Editing a minibinder against a Knr4/Smi1-like domain-containing protein

The target was a Knr4/Smi1-like domain-containing protein.

Target sequence: MRLTLEESEQALSVQELNEFQEKFNVQLPTAFREFYLKHNGGDLSERCSENEFLLGGFTPIKYGNAPIEVVYRDLVDDIPSLKGMIPFAYDQGGNSFLLSLKEDDFENIYLYLMDEEDLAFVCESFEEFLAELTSQ

Starting binder sequence: GVEEIKEELIKEGVSIFKELMKSELFKDKSKFKQNLKIVFPFIYKYIRRLAKEKGLTFEETQEALLELQKKMKKIAAEN

The two are predicted to dock like this:
């Protein structure tokens, strides 16, 4: 099934995405870059809300009221151990999906469970995350 | 076993949802959808905490929450 995103923010240029990438001093995964060039964030439509991740939506880059840059800064200020992990999405319970840019677990996807203060492993890559999400 | 724990958690979540639907929170019909957006995450958080206490894995918990979501949506649609 294809994802239907609502209220995506202004589309990113390749240059804007490169500027975002430089903030982390690493190369972003290709699947992540391709996805965000097509869809700069957005909420999952009601039709897509029943999914294995309970995914609520994707957080935009640069644009919108709370882009990834702002969410990341706030998250790391509160929880320094999450430095190097991009909060690219959220579930319907308000928890953050994180993409690791750390050397040890590069590309791994986690869900940070705020109330439990626990980091749950979800899958090995952003590509796998999208594949599992759309296999429904 | 795990399936029995999942069923127990789903029943608990549905029970709490039905009680909240009867409460003062849902008497103002103009805020029905807004209040659902508050209540669903609250129940997910509560059930996730119980799932952890009962030793379910992350995947087992997500399966229970997805089934709970389907049941709560059905109940909400009937109102």
């Amino acid at each position: 099934m294809r994802l239907t995103l609502e209220e995506s923010e202004q589309a990113l240029s390749v240059q804007e995405l490169n500027e975002f990438q430089e903030k982390f001093n690493v190369q972003l995964p290709t699947a992540f870059r391709e996805f965000y060039l097509k869809h700069n964030g957005g909420d999952l439509s009601e039709r897509c809300s029943e999914n294995e991740f309970l995914l609520g939506g994707f957080t935009p880059i640069k644009y919108g009221n709370a882009p990834i840059e702002v969410v990341y800064r706030d998250l790391v200020d509160d929880i320094p151990s999450l430095k190097g992990m991009i909060p690219f999405a959220y579930d319907q319970g308000g928890n953050s999906f994180l993409l690791s840019l750390k050397e040890d677990d590069f590309e791994n996807i986690y869900l940070y469970l705020m109330d439990e203060e626990d980091l749950a492993f979800v899958c090995e890559s952003f590509e796998e995350f999208l594949a599992e999400l759309t296999s429904q | 076993g795990v399936e029995e724990i999942k069923e127990e958690l789903i029943k608990e979540g549905v029970s709490i949802f039905k009680e909240l639907m009867k409460s003062e929170l849902f008497k103002d019909k103009s805020k029905f959808k807004q209040n659902l957006k508050i209540v669903f995450p609250f129940i997910y958080k509560y059930i996730r905490r119980l799932a952890k206490e009962k030793g379910l894995t992350f995947e087992e918990t997500q399966e229970a929450l997805l089934e709970l979501q389907k049941k709560m949506k059905k109940i909400a649609a009937e109102n």

All structures and binding effects described here were predicted by computation, and none was measured.

Round 1. The F40Y variant, modelled in complex with the target, was seemingly a stronger binder. Neither ring made steady target contact from this position in binder helix 2, so no direct interaction explained the gain. Elsewhere, binder K52 gained contact with target E116, while binder K73 lost its salt bridge to target E50. F40Y entered the parent sequence.

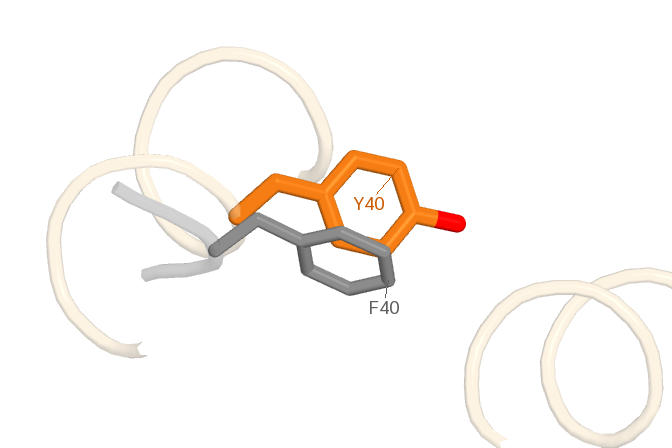
F40Y, with the old side chain gray and the new one orange; target residues, blue in close-ups, are too distant to appear here. Only one of the repeated predictions is pictured each time, with dashes for its possible hydrogen bonds; the text goes by what most predictions agree on, which may be fewer bonds.

Round 2. Predicted consequence of K73E: greatly weakened binding. In binder helix 3, K73 had formed a salt bridge with target E46 and a hydrogen bond with target S49. Glutamate kept only the hydrogen bond, and binder K45 and K52 also lost contacts. A negative charge probably suited this acidic patch poorly.

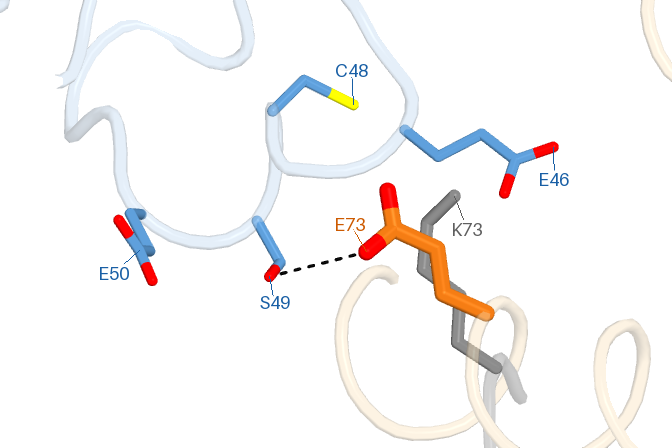
K73E beside target E46, C48, S49 and E50.

Round 3. In terms of predicted binding, K45R made the binder superior to the parent sequence. Arginine kept the salt bridge from binder helix 2 to target D115 and traded a hydrogen bond to the target G93 backbone for packing against G93 and M114. Its broad, flat charged group may have covered these loop residues better. K45R was carried forward.

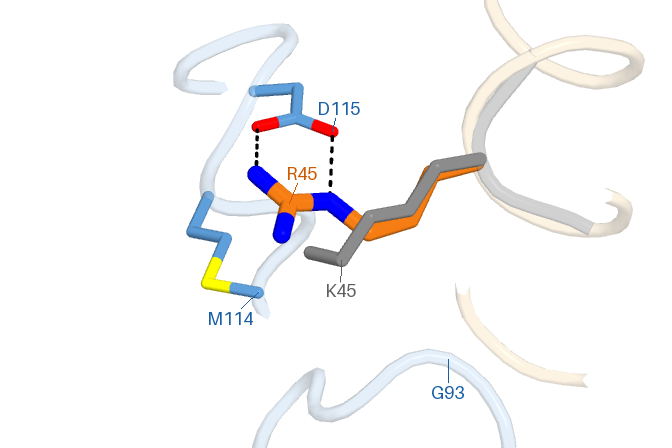
K45R beside target G93, M114 and D115.

Round 4. R48I on the binder: computed binding sharply down against the parent sequence. From helix 2, arginine had lain against target L113 and E116, whereas isoleucine reached only L113. The salt bridge from binder K73 to target E46 also disappeared. The branched, neutral side chain probably lacked both reach and a helpful charge.

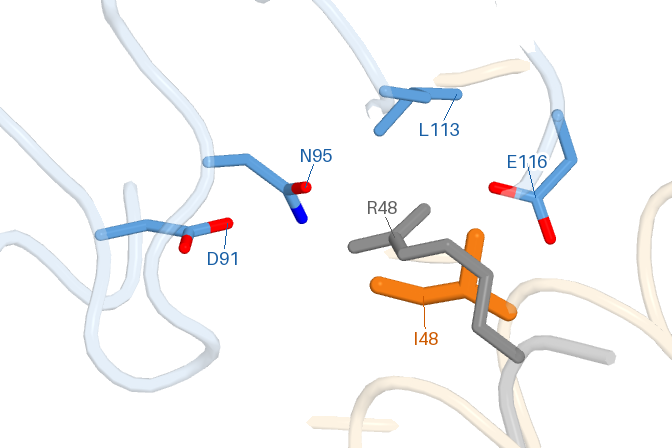
R48I with target D91, N95, L113 and E116.

Round 5. The K52L variant, modelled with the target, appeared to be a weaker binder. Lysine in binder helix 2 had hydrogen-bonded to the backbone of target E116 and formed a salt bridge with target D118. Leucine still rested against E116 but could supply neither polar interaction, which likely accounted for the loss.

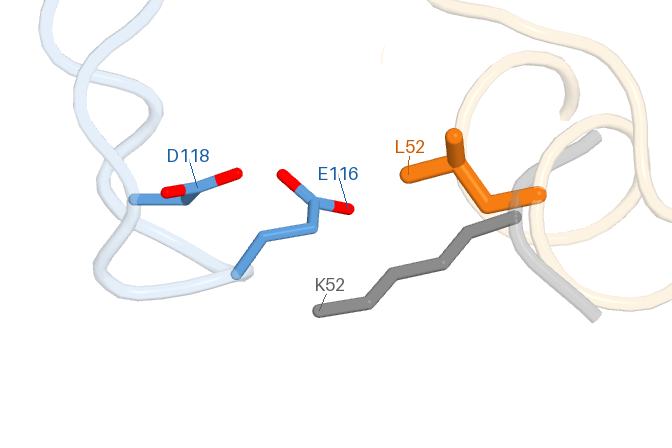
K52L near target E116 and D118.

Round 6. Expected consequence of R45H: much weaker binding. Arginine had touched target G93 and M114 and paired with D115. Histidine could not be placed reliably, so its contacts were unknown. Being shorter and mostly uncharged, it was plausibly a poor partner for the aspartate.

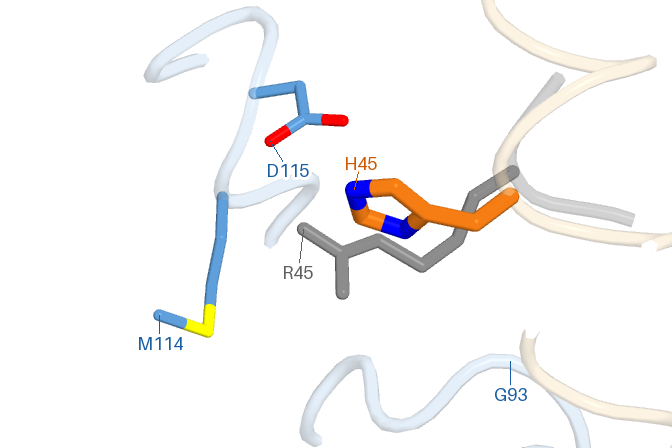
R45H with target G93, M114 and D115.

Round 7. For modelled binding, F58L left the binder inferior to the parent sequence. The ring on binder helix 3 had covered target strand residues L111, L113 and A120, while leucine only grazed L111, A120 and F121. It apparently filled this hydrophobic patch less well, and new polar contacts elsewhere did not compensate.

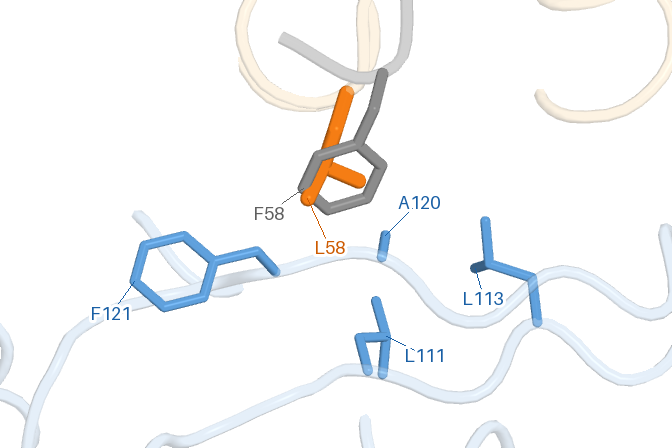
F58L facing target L111, L113, A120 and F121.

Round 8. L66I on the binder: predicted binding about level with the parent sequence. This helix 3 position kept its contact with target E52 but lost target L54, and binder K52 and Q69 lost hydrogen bonds to the target backbone. These contacts seemed dispensable here. The parent sequence retained leucine.

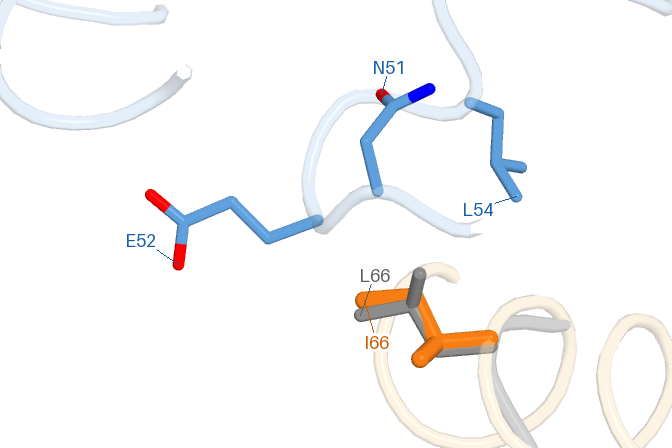
L66I near target N51, E52 and L54.

Round 9. Modelled in the complex, the R45Y variant was seemingly a far weaker binder. No trustworthy placement emerged for tyrosine to compare with arginine's contacts at target G93, M114 and D115. Together with histidine, it suggested that this position needed a flexible, positively charged side chain.

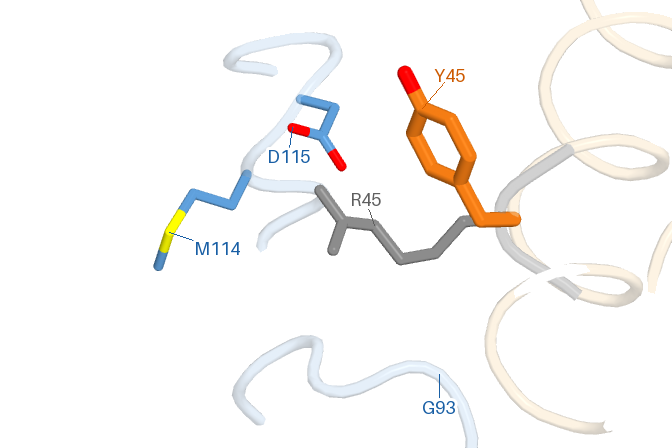
R45Y with target G93, M114 and D115.

Round 10. Computed consequence of Y44F: weakened binding. Tyrosine in binder helix 2 had both leaned on target Q92 and hydrogen-bonded to it. Phenylalanine preserved the packing alone. Since the edit removed only the hydroxyl, that group's hydrogen bonding probably mattered.

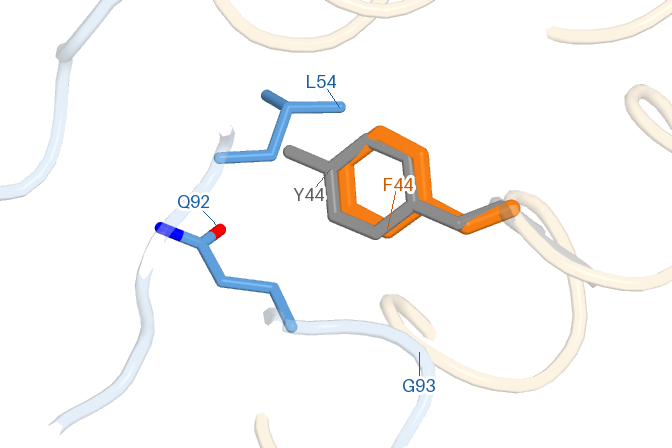
Y44F beside target L54, Q92 and G93.

Round 11. In predicted binding to the target, Q62E put the binder below the parent sequence. Both side chains merely brushed target F53 and L54 from binder helix 3, so the contacts did not explain the result. Added negative charge near an acidic target loop was one possible cause.

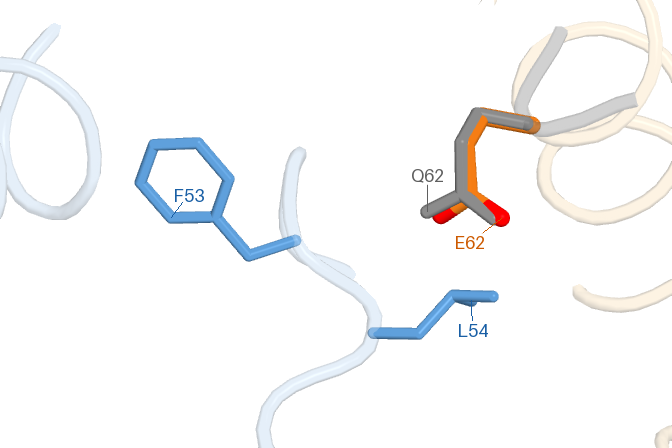
Q62E near target F53 and L54.

Round 12. Y44T on the binder: modelled binding far down against the parent sequence. Threonine touched target G93 but gave up both the packing and the hydrogen bond at target Q92, and binder K52, Q69 and K73 lost contacts too. The drop was larger than with phenylalanine, suggesting that the ring contributed as well as its hydroxyl.

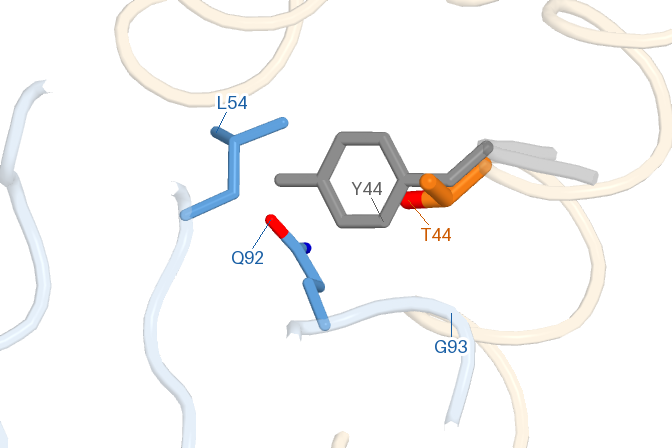
Y44T beside target L54, Q92 and G93.

Round 13. The R48E variant, modelled against the target, looked like a weaker binder. Glutamate gave up arginine's packing on target L113 and E116 and brought a negative charge close to target D91 and E116. A new hydrogen bond to target N95, with added contacts from binder R45 and R49, may have cushioned the repulsion.

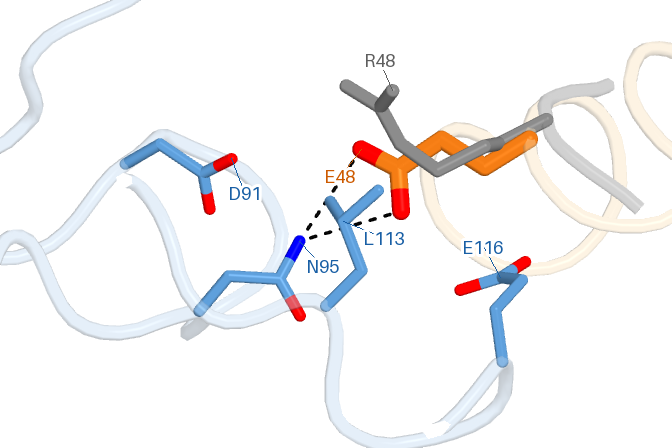
R48E with target D91, N95, L113 and E116.

Round 14. Predicted consequence of Q69L: strengthened binding. From binder helix 3, glutamine had hydrogen-bonded to target Q92 and the S49 backbone and touched target E50 and L54. Leucine simply rested against Q92. However, binder Y44 gained packing on target L54 and D91 and a hydrogen bond to D91. A better-seated tyrosine may have outweighed the losses, which included polar contacts from binder K52. Q69L joined the parent sequence.

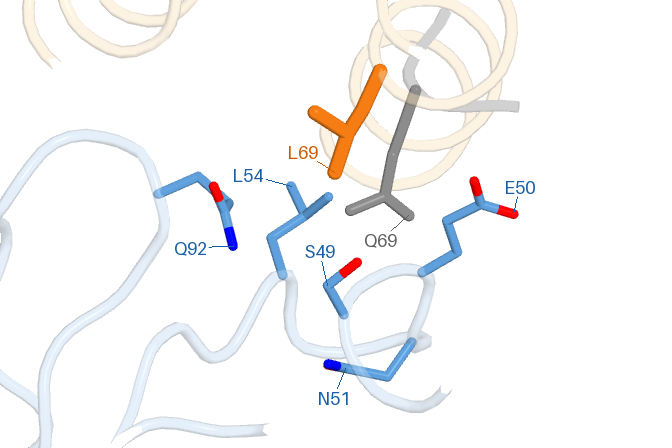
Q69L among target S49, E50, N51, L54 and Q92.

Round 15. In terms of expected binding, R48Y made the binder inferior to the new parent sequence. Tyrosine lay against target L113 and E116 as arginine had, but binder Y44 lost a hydrogen bond to target N95. That loss, or the missing positive charge near E116, could have been responsible.

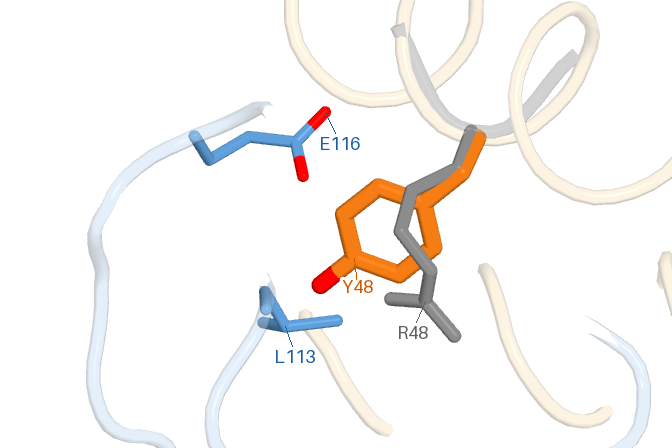
R48Y against target L113 and E116.

Round 16. R48F on the binder: computed binding down against the parent sequence. Contact with target L113 and E116 again survived, and the bond between binder Y44 and target N95 again disappeared. With or without a hydroxyl, a ring seemed only a partial substitute for arginine.

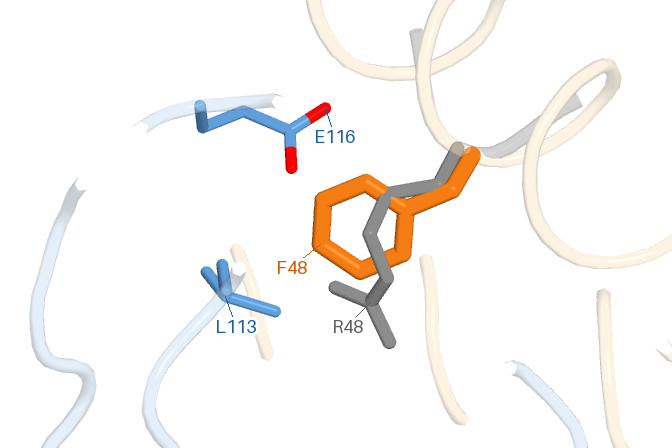
R48F against target L113 and E116.

Round 17. The K70R variant, modelled in the complex, was seemingly no different as a binder. Either basic side chain rested on target E50 from binder helix 3. Binder R45 lost contact with target M114 at no evident cost. The edit was not kept.

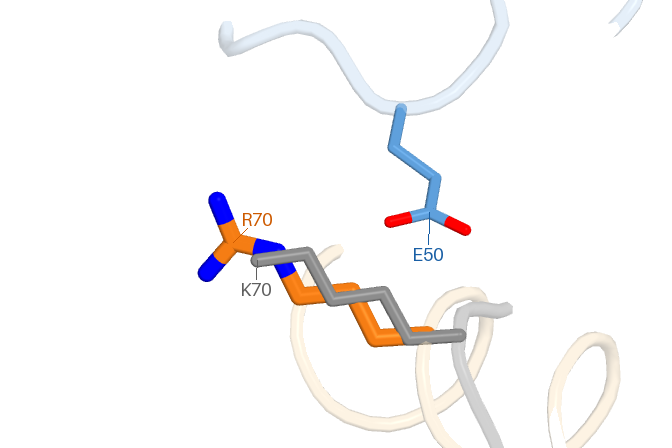
K70R beside target E50.

Round 18. Predicted consequence of R48S: greatly weakened binding. Serine hydrogen-bonded to target E116 but lost arginine's packing there and on target L113. Binder Y44 also lost its bond to target N95, and binder L66 its contact with target N51. A small polar group apparently could not replace the long side chain.

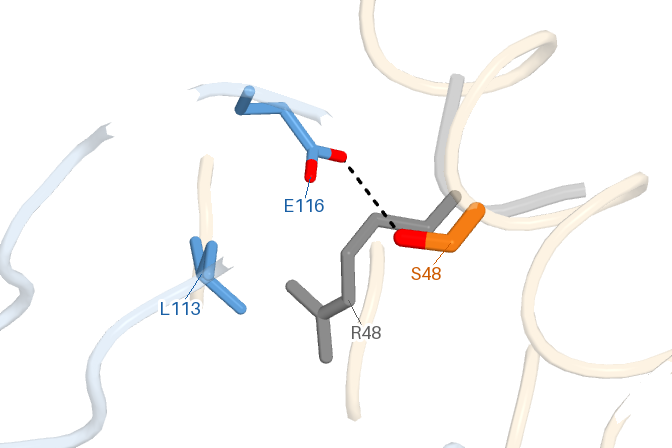
R48S with target L113 and E116.

The best design overall was F40Y/K45R/Q69L, predicted to bind far better than the starting sequence through a confidently modelled interface.

Final binder sequence: GVEEIKEELIKEGVSIFKELMKSELFKDKSKFKQNLKIVYPFIYRYIRRLAKEKGLTFEETQEALLELLKKMKKIAAEN

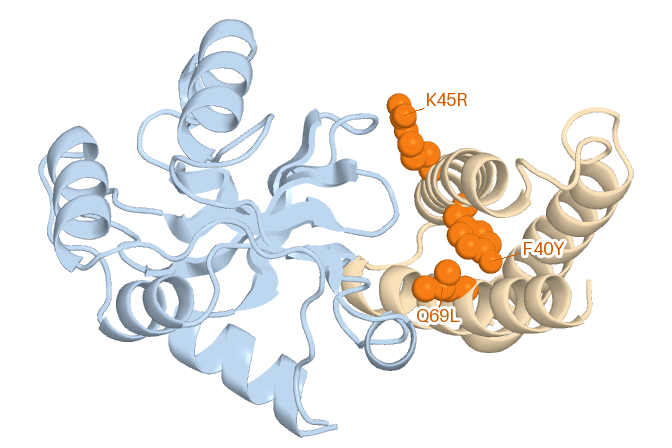
The final complex, with the target pale blue, the binder pale orange and the F40Y/K45R/Q69L side chains as orange spheres.

The predictions favored a binder whose helices 2 and 3 met the target's acidic residues with long, positive side chains. Arginine did best at binder position 45, paired with target D115, and at 48, across target L113 and E116. Lysine was preferred at 73, by target E46 and S49, and at 52, by target E116, while either lysine or arginine served at 70.

They also favored tyrosine at binder position 44, packing around target Q92 and hydrogen-bonding to D91 and N95, and phenylalanine at 58, over target L111 and A120. Leucine was preferred to glutamine at 69, and leucine or isoleucine suited 66. Binder Y40 helped without steady contact, and binder L65, against target L54, went untested. The changes to avoid, by these predictions, were glutamate at binder positions 48, 62 or 73, neutral replacements at 45, 48 or 52, and smaller side chains at 44 or 58.